A tryptophan, with its broad indole ring, stands out on the mostly helical binding site of this target, a WXG100 family type VII secretion target from Gordonia.

Target sequence: MTRIHRIDLDQFDRVVRLMASFEEALEDAEIELAKITTDLPKSWEGTTADAFFDESADWTAAAKESRDELKRLRAVGEMIITNYHRAFRANAQMLNGL

Starting minibinder, 87 residues: MARRRRRRRRRRRRDRREERRREEDEELKEKGKEAARLQEKWDEEFAKILAEMLKAGLVDKESIAEMARNMRSERFARVIKRVLREA

This is the structural model for those sequences.
Amino acid sequence: MTRIHRIDLDQFDRVVRLMASFEEALEDAEIELAKITTDLPKSWEGTTADAFFDESADWTAAAKESRDELKRLRAVGEMIITNYHRAFRANAQMLNGL
Amino acid sequence: MARRRRRRRRRRRRDRREERRREEDEELKEKGKEAARLQEKWDEEFAKILAEMLKAGLVDKESIAEMARNMRSERFARVIKRVLREA
């Protein structure tokens, strides 16, 4: 059962590709944030520094969680695209074969 | 005389420590702002990709609402909820 019978398949495929690009870019952003936190002197202590590191760790965990969920949804989307292309090829062959 | 020279060296060393501490505090504030801008940018990029997924039919509102309920971070859960209101 497909849920994209009213959906532009080209748009669907473009968004699946955008998801992959976003996941890569978000991972790069996680690395960038880690560099910001690593470049700080280790001698920095106190409530302000603790809040900064806590907030950065929370964001990083959220970003990873989001990437994992997007990967799962993208895999389902890729499977749907493949099934539609398979069905389309089968229909095209039947029309031409007659 | 020697005592006066030693006291001036101590004061200069203490002044340099205080200046270094102030510089470190300003750098932490600057790095905090840089991190906040990065985080805010990616909040918006996440909202955009969710909206595109909804528009394309990759997910429905119920699926995204479930994602928001299961996320440990309130930050991205709030982003998802905003997308749901606007969709």

Every structure here is modelled, and each verdict on binding comes from calculation rather than experiment. Replacements are always in the binder, and each variant is built on and compared with the incumbent, the best design so far.

Problem: What does Q39→I + G57→M do to the starting design?

Solution: The variant underperforms in silico by a wide margin. In the binder's first helix, I39 rests on target W59 as glutamine did, while loop residue 57 still only grazes target F12. The contacts do not explain the drop. The loop may need glycine's backbone freedom, or the helix may dislike a β-branched side chain.

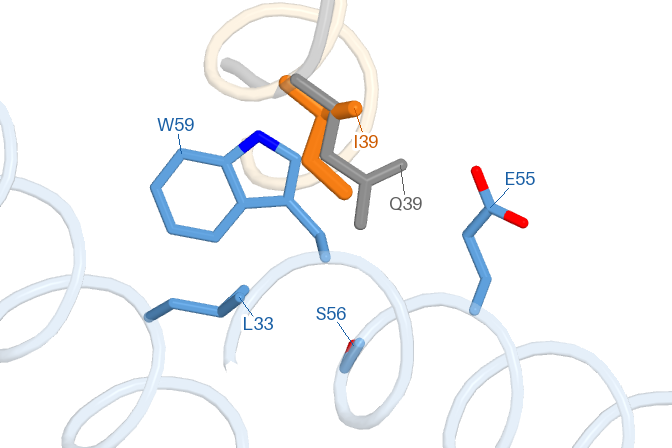
Q39→I near target L33, E55, S56 and W59, with the old side chain gray, the new one orange and target residues blue. The close-ups each come from a single predicted structure, whose polar contacts are dashed; the text goes by what most predictions agree on, which may be fewer bonds.

Problem: How does L28→N + A56→L + F76→M fare?

Solution: It falls far below the incumbent in silico. N28, in the first helix, keeps target L40 and W44 and adds P41, but leaves T48, A49 and F52. L56 meets target Q11 and V15 as alanine did. In the third helix, M76 retains only target A62, whereas phenylalanine also covered W59, A63 and S66. No single replacement can be blamed.

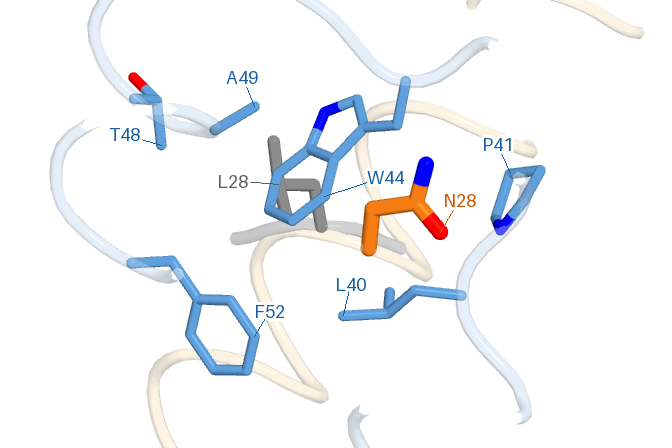
L28→N among target L40, P41, W44 and F52.

Problem: What follows from E34→N + L58→M + M67→Y?

Solution: The variant underperforms heavily in silico. Binder N34 escapes a like-charge approach to target E32 but gives up I36, and loop residue M58 loses target V16. Y67, in the second helix, hydrogen-bonds to the backbone of target E65, while binder R72 loses its bond to that residue. Lost packing may outweigh the charge relief.

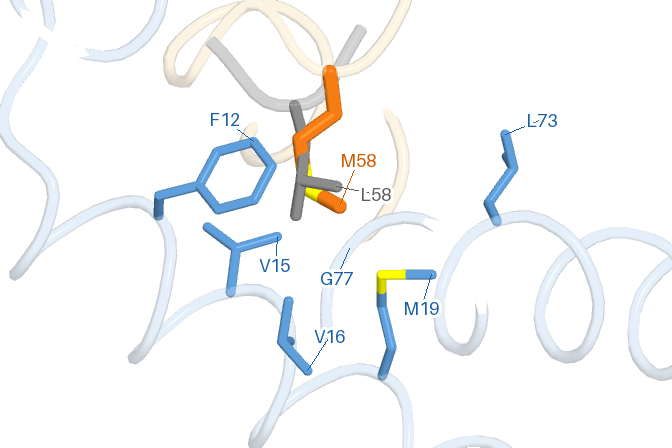
L58→M beside target F12, V15, V16 and M19.

Problem: How does E45→V + G57→I compare?

Solution: A large drop results in silico. Binder V45 still lies against target F22, I57 finds no lasting partner, and packing on target V15, A29 and F52 thins elsewhere. Both variants that replace G57 fare badly, suggesting that the loop needs glycine, although neither changes it alone.

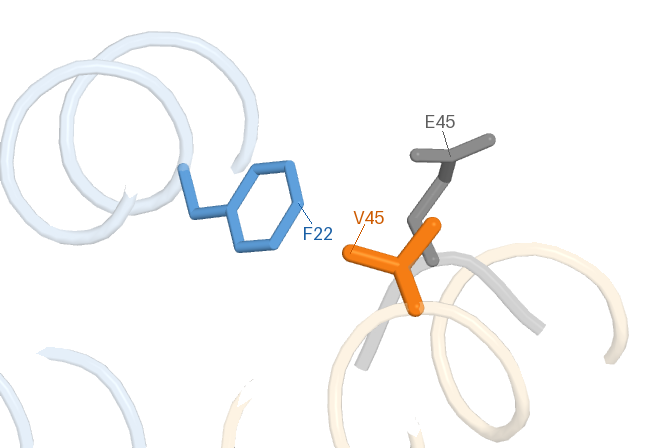
E45→V next to target F22.

Problem: What is the effect of E34→Q + M67→I?

Solution: The variant ties with the incumbent in silico and is set aside. Binder Q34 keeps target I36 while shedding the negative charge near E32, and I67 takes over methionine's contact with target E69. That repulsion appears to cost little.

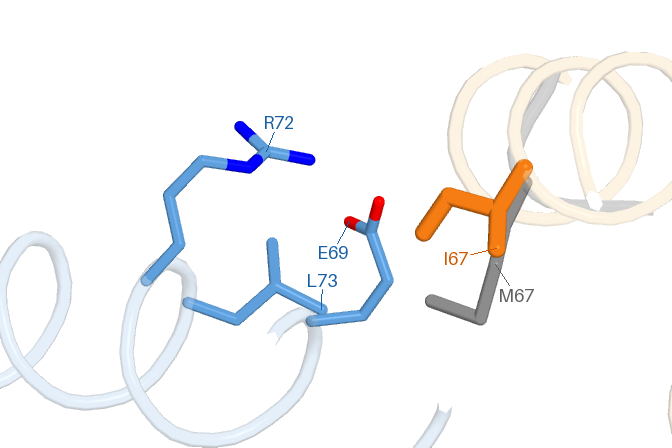
M67→I near target E69, R72 and L73.

Problem: Where does K31→E + A56→L + V59→A lead?

Solution: It underperforms severely in silico, and no reliable bound arrangement emerges. Previously, binder K31 lay on target I36 and L40, A56 on Q11 and V15, and V59 on L73. Charge reversal near target D39, added bulk at 56 or a shortened loop side chain could each contribute.

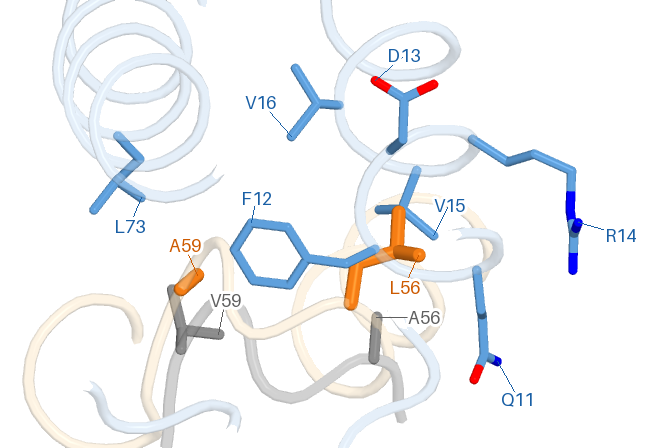
A56→L and V59→A, overlaid on the earlier design's pose, near target Q11, F12, V15 and L73.

Problem: What comes of Q39→M + W42→M + F46→Y?

Solution: This variant outperforms the incumbent in silico, and all three first-helix replacements are carried forward. M39 extends beyond target W59 to L33 and E55. M42 keeps tryptophan's partners, target F22, A25, L26, A29 and W59. Y46 stays on target F22 and loses L70, but its hydroxyl allows a hydrogen bond to S66. Flexible methionines plausibly mould to this hydrophobic surface while tyrosine satisfies a polar spot, though the credit cannot be divided.

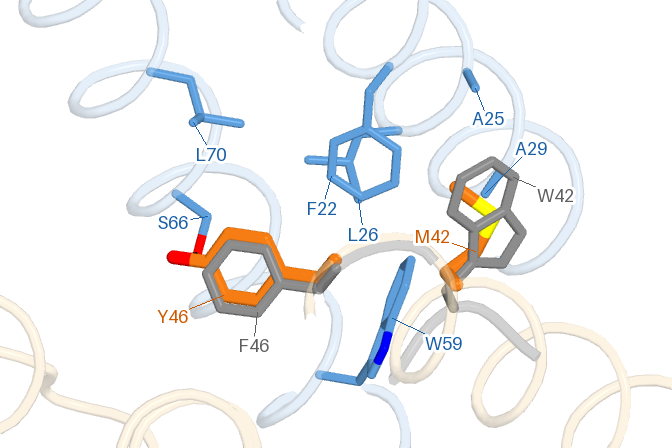
W42→M and F46→Y against target F22, L26, W59, S66 and L70.

Problem: What happens with L28→N + S63→R?

Solution: The pair outperforms the incumbent in silico, and both are kept. Binder L28 by now touches only target L40 and W44; asparagine holds these and adds P41, perhaps suiting the exposed edge of that loop. R63, in the second helix, brushes target E69 and L73 where serine had no stable contact, and may offer favorable charge. Binder K31 trades its salt bridge with target D39 for a hydrogen bond to its backbone, and Y46 reaches target L70. The earlier drop involving N28 therefore probably arose from its companions or context.

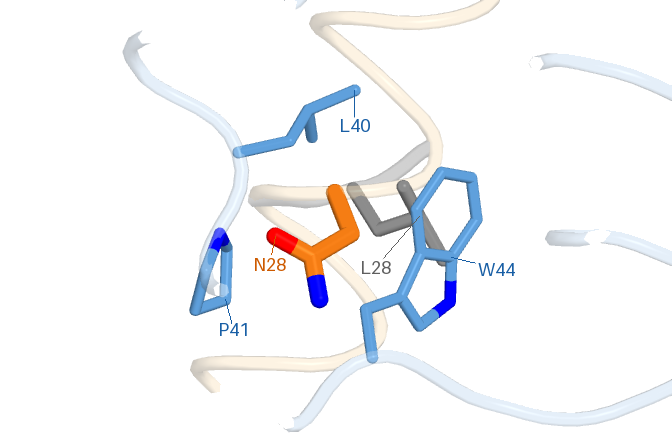
L28→N beside target L40, P41 and W44.

Problem: How does R72→K + R75→Y turn out?

Solution: In silico, it underperforms. Binder loop residue K72 gains a backbone hydrogen bond to target E65. Y75, in the third helix, stays on target W59 but replaces arginine's salt bridge to E55 with a hydrogen bond, and binder M53 loses target L73. A positive charge at 75 may suit this acidic neighborhood better.

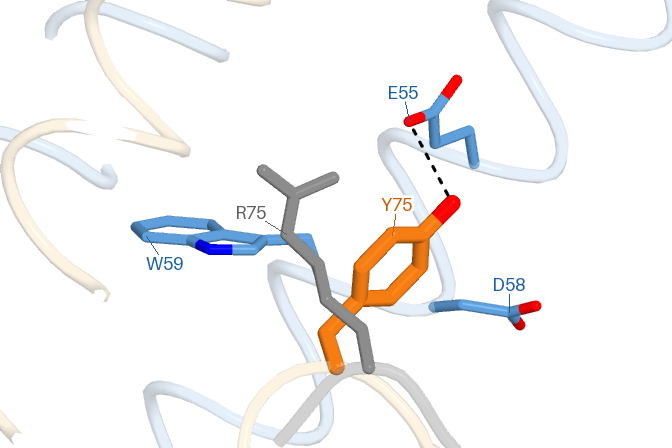
R75→Y near target E55, D58 and W59.

Problem: What does M71→A + F76→I bring?

Solution: Performance in silico is about unchanged, so the incumbent stays. Binder loop residue A71 gives up target A62 and E65, and I76 keeps A62 but leaves target W59, A63 and S66. These contacts seem dispensable here, which also weakens the case against M76 in the earlier variant.

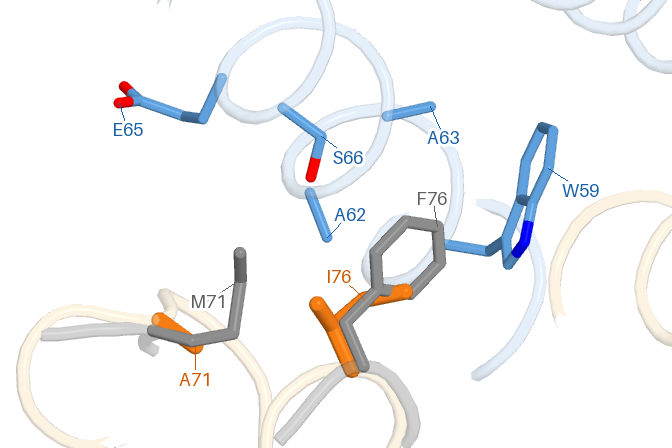
F76→I and M71→A near target W59, A62, E65 and S66.

Problem: How does the design respond to A2→R + R10→P?

Solution: It holds level in silico, and neither replacement is adopted. Both lie early in the binder's first helix and make no sustained target contact before or after. Even helix-breaking proline is tolerated, presumably because it is remote from the interface.

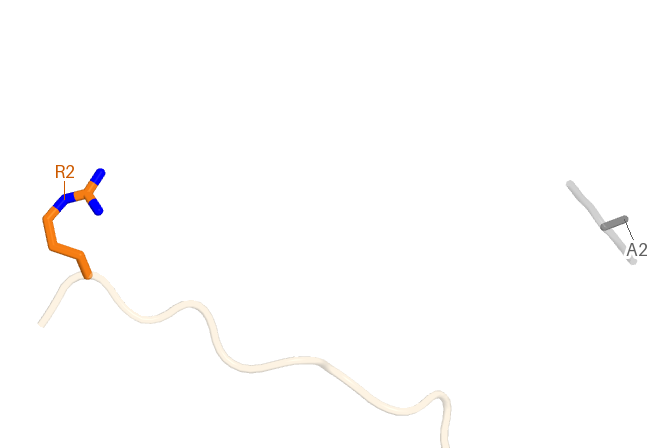
A2→R, with the old binder overlaid on the new pose and no target residue close enough to draw.

Problem: What is the outcome of M39→F + M42→Y + M71→K?

Solution: The variant underperforms the incumbent in silico. Binder F39 keeps methionine's partners, but Y42 loses target F22, and the hydrogen bond from binder D43 to target W59 disappears. K71 gains a salt bridge to target E69 and a hydrogen bond to S66, evidently without compensating. Rigid rings at 39 and 42 may fit less well than flexible chains.

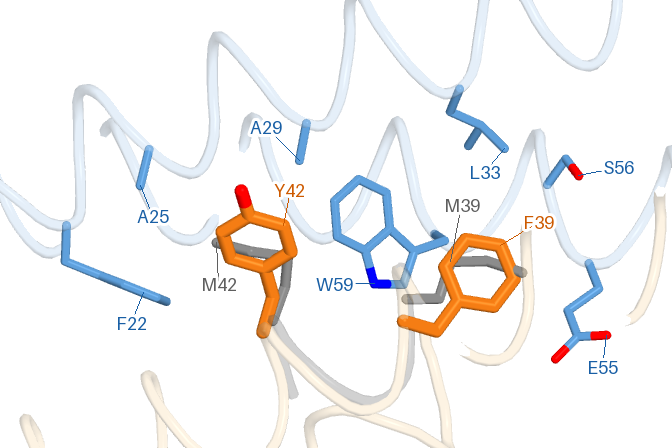
M42→Y and M39→F among target F22, A29, L33 and W59.

Problem: How does E45→D + R72→K measure up?

Solution: It matches the incumbent in silico and is not retained. Both replacements preserve charge: binder D45 still meets target F22, and K72, like arginine, skims target E65. Since K72 is tolerated here, Y75 becomes the likelier cause of the drop when the two came together.

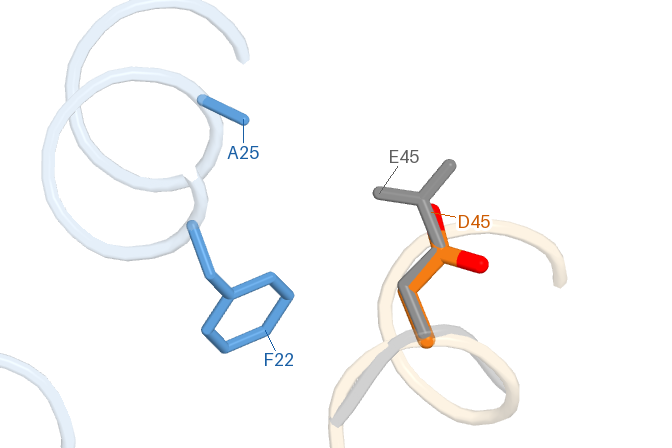
E45→D beside target F22 and A25.

Problem: What results from E45→D + K55→R?

Solution: No real difference appears in silico, and the incumbent stands. Binder D45 again holds target F22, while R55, late in the first helix, is as marginal to target Q11 as lysine was. Binder I49 picks up target M19 without evident benefit.

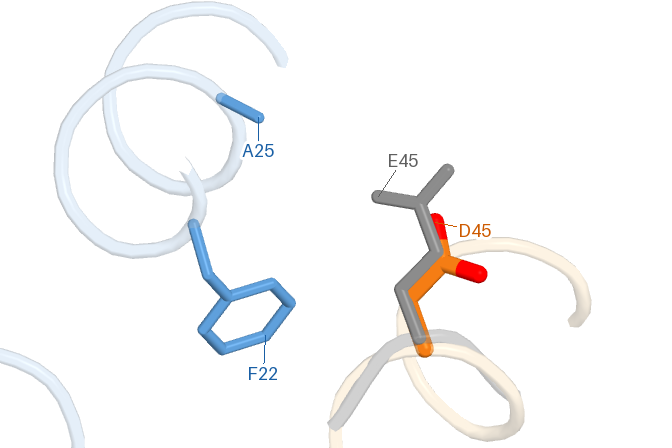
E45→D with target F22 and A25 nearby.

Problem: How does M39→T + L58→I + R72→A perform?

Solution: It trails the incumbent in silico. Short, β-branched T39 reaches only target W59, losing L33 and E55. Binder I58 adds target V15 and A72 makes a backbone hydrogen bond to target E65, but binder R75 loses its salt bridge and M53 leaves target L73. The result is consistent with position 39 needing methionine's reach, without isolating it.

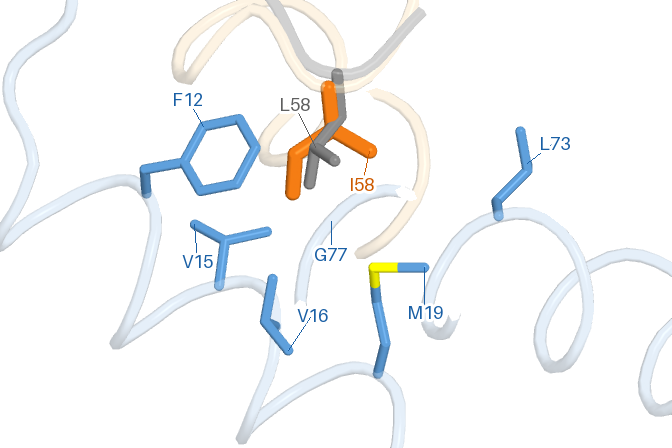
L58→I near target F12, V15, V16 and M19.

Problem: What about E34→P + E52→Y + L58→K?

Solution: The combination underperforms in silico. Binder P34 nearly loses target I36 and puts proline within the binding helix. Y52 adds target L18 to V15, while K58 exchanges target M19 for V15, bringing charge to a hydrophobic patch. Binder M53 again loses target L73. Helix distortion and the misplaced charge are both plausible causes.

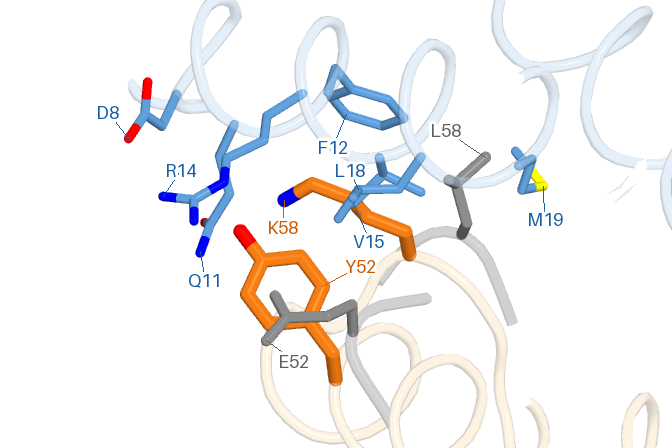
L58→K and E52→Y near target F12, V15, L18 and M19.

Problem: What does E52→Q + K55→R yield?

Solution: The two designs are on a par in silico, so nothing is carried forward. Binder Q52 rests on target V15 as glutamate did, and R55 remains at the fringe of target Q11. The negative charge at 52 appears unnecessary.

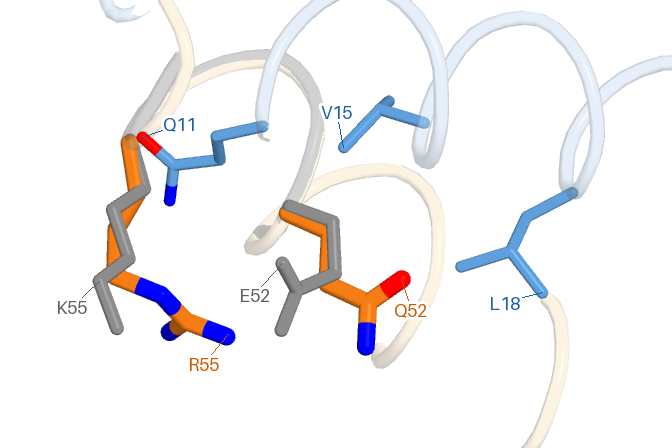
E52→Q and K55→R beside target Q11, V15 and L18.

Problem: How does A56→E + R63→Q + M71→T rank?

Solution: It draws with the incumbent in silico and does not replace it. Binder E56 keeps target Q11 and V15, Q63 only grazes target L73, and T71 largely withdraws from target A62 and E65. Binder E52 gains a salt bridge to target R14 as some packing elsewhere is lost. Position 56 can apparently accept more than alanine, and the charge at 63 may not be essential.

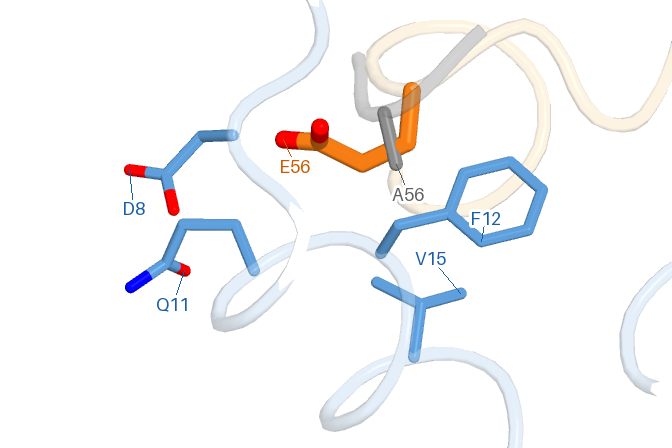
A56→E near target D8, Q11, F12 and V15.

The best design overall carries L28→N + Q39→M + W42→M + F46→Y + S63→R. It outperforms the start in silico, and its interface is predicted with confidence.

Final sequence: MARRRRRRRRRRRRDRREERRREEDEENKEKGKEAARLMEKMDEEYAKILAEMLKAGLVDKERIAEMARNMRSERFARVIKRVLREA

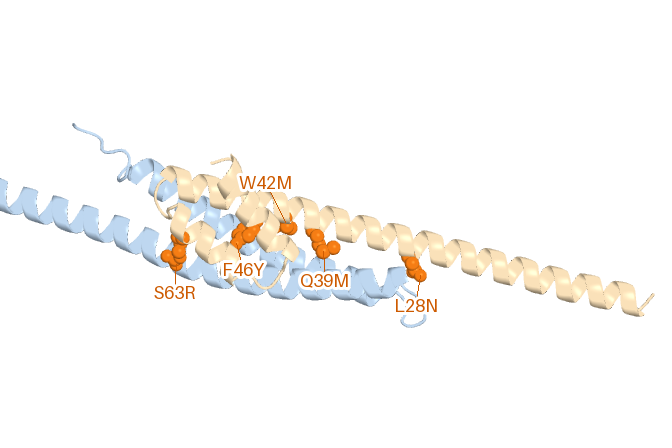
The final complex, with the target pale blue, the binder pale orange and side chains that differ from the start as orange spheres.

The predictions favor a long binder helix laid along the target's hydrophobic face. At its center, they favor flexible methionines at binder 39 and 42, covering target F22, L26, L33 and W59, and tyrosine at 46, packing on target F22 and hydrogen-bonding to S66. At one end, binder I49, M53, L58 and V59 supply nonpolar cover for the stretch from target F12 to L73. At the other, asparagine at 28 suits the target loop around W44, while binder K31 meets target D39. Arginine at binder 75 is favored beside target E55 and W59.

Binder positions 45, 52, 55, 67 and 72 accept similar side chains, and 71 and 76 tolerate smaller ones. The predictions argue against replacing G57 or L58, leucine at 56, β-branched residues at 39, rings at both 39 and 42, and proline within the contacting stretch of helix. Each of these was tried alongside other replacements, so the warnings remain inferences.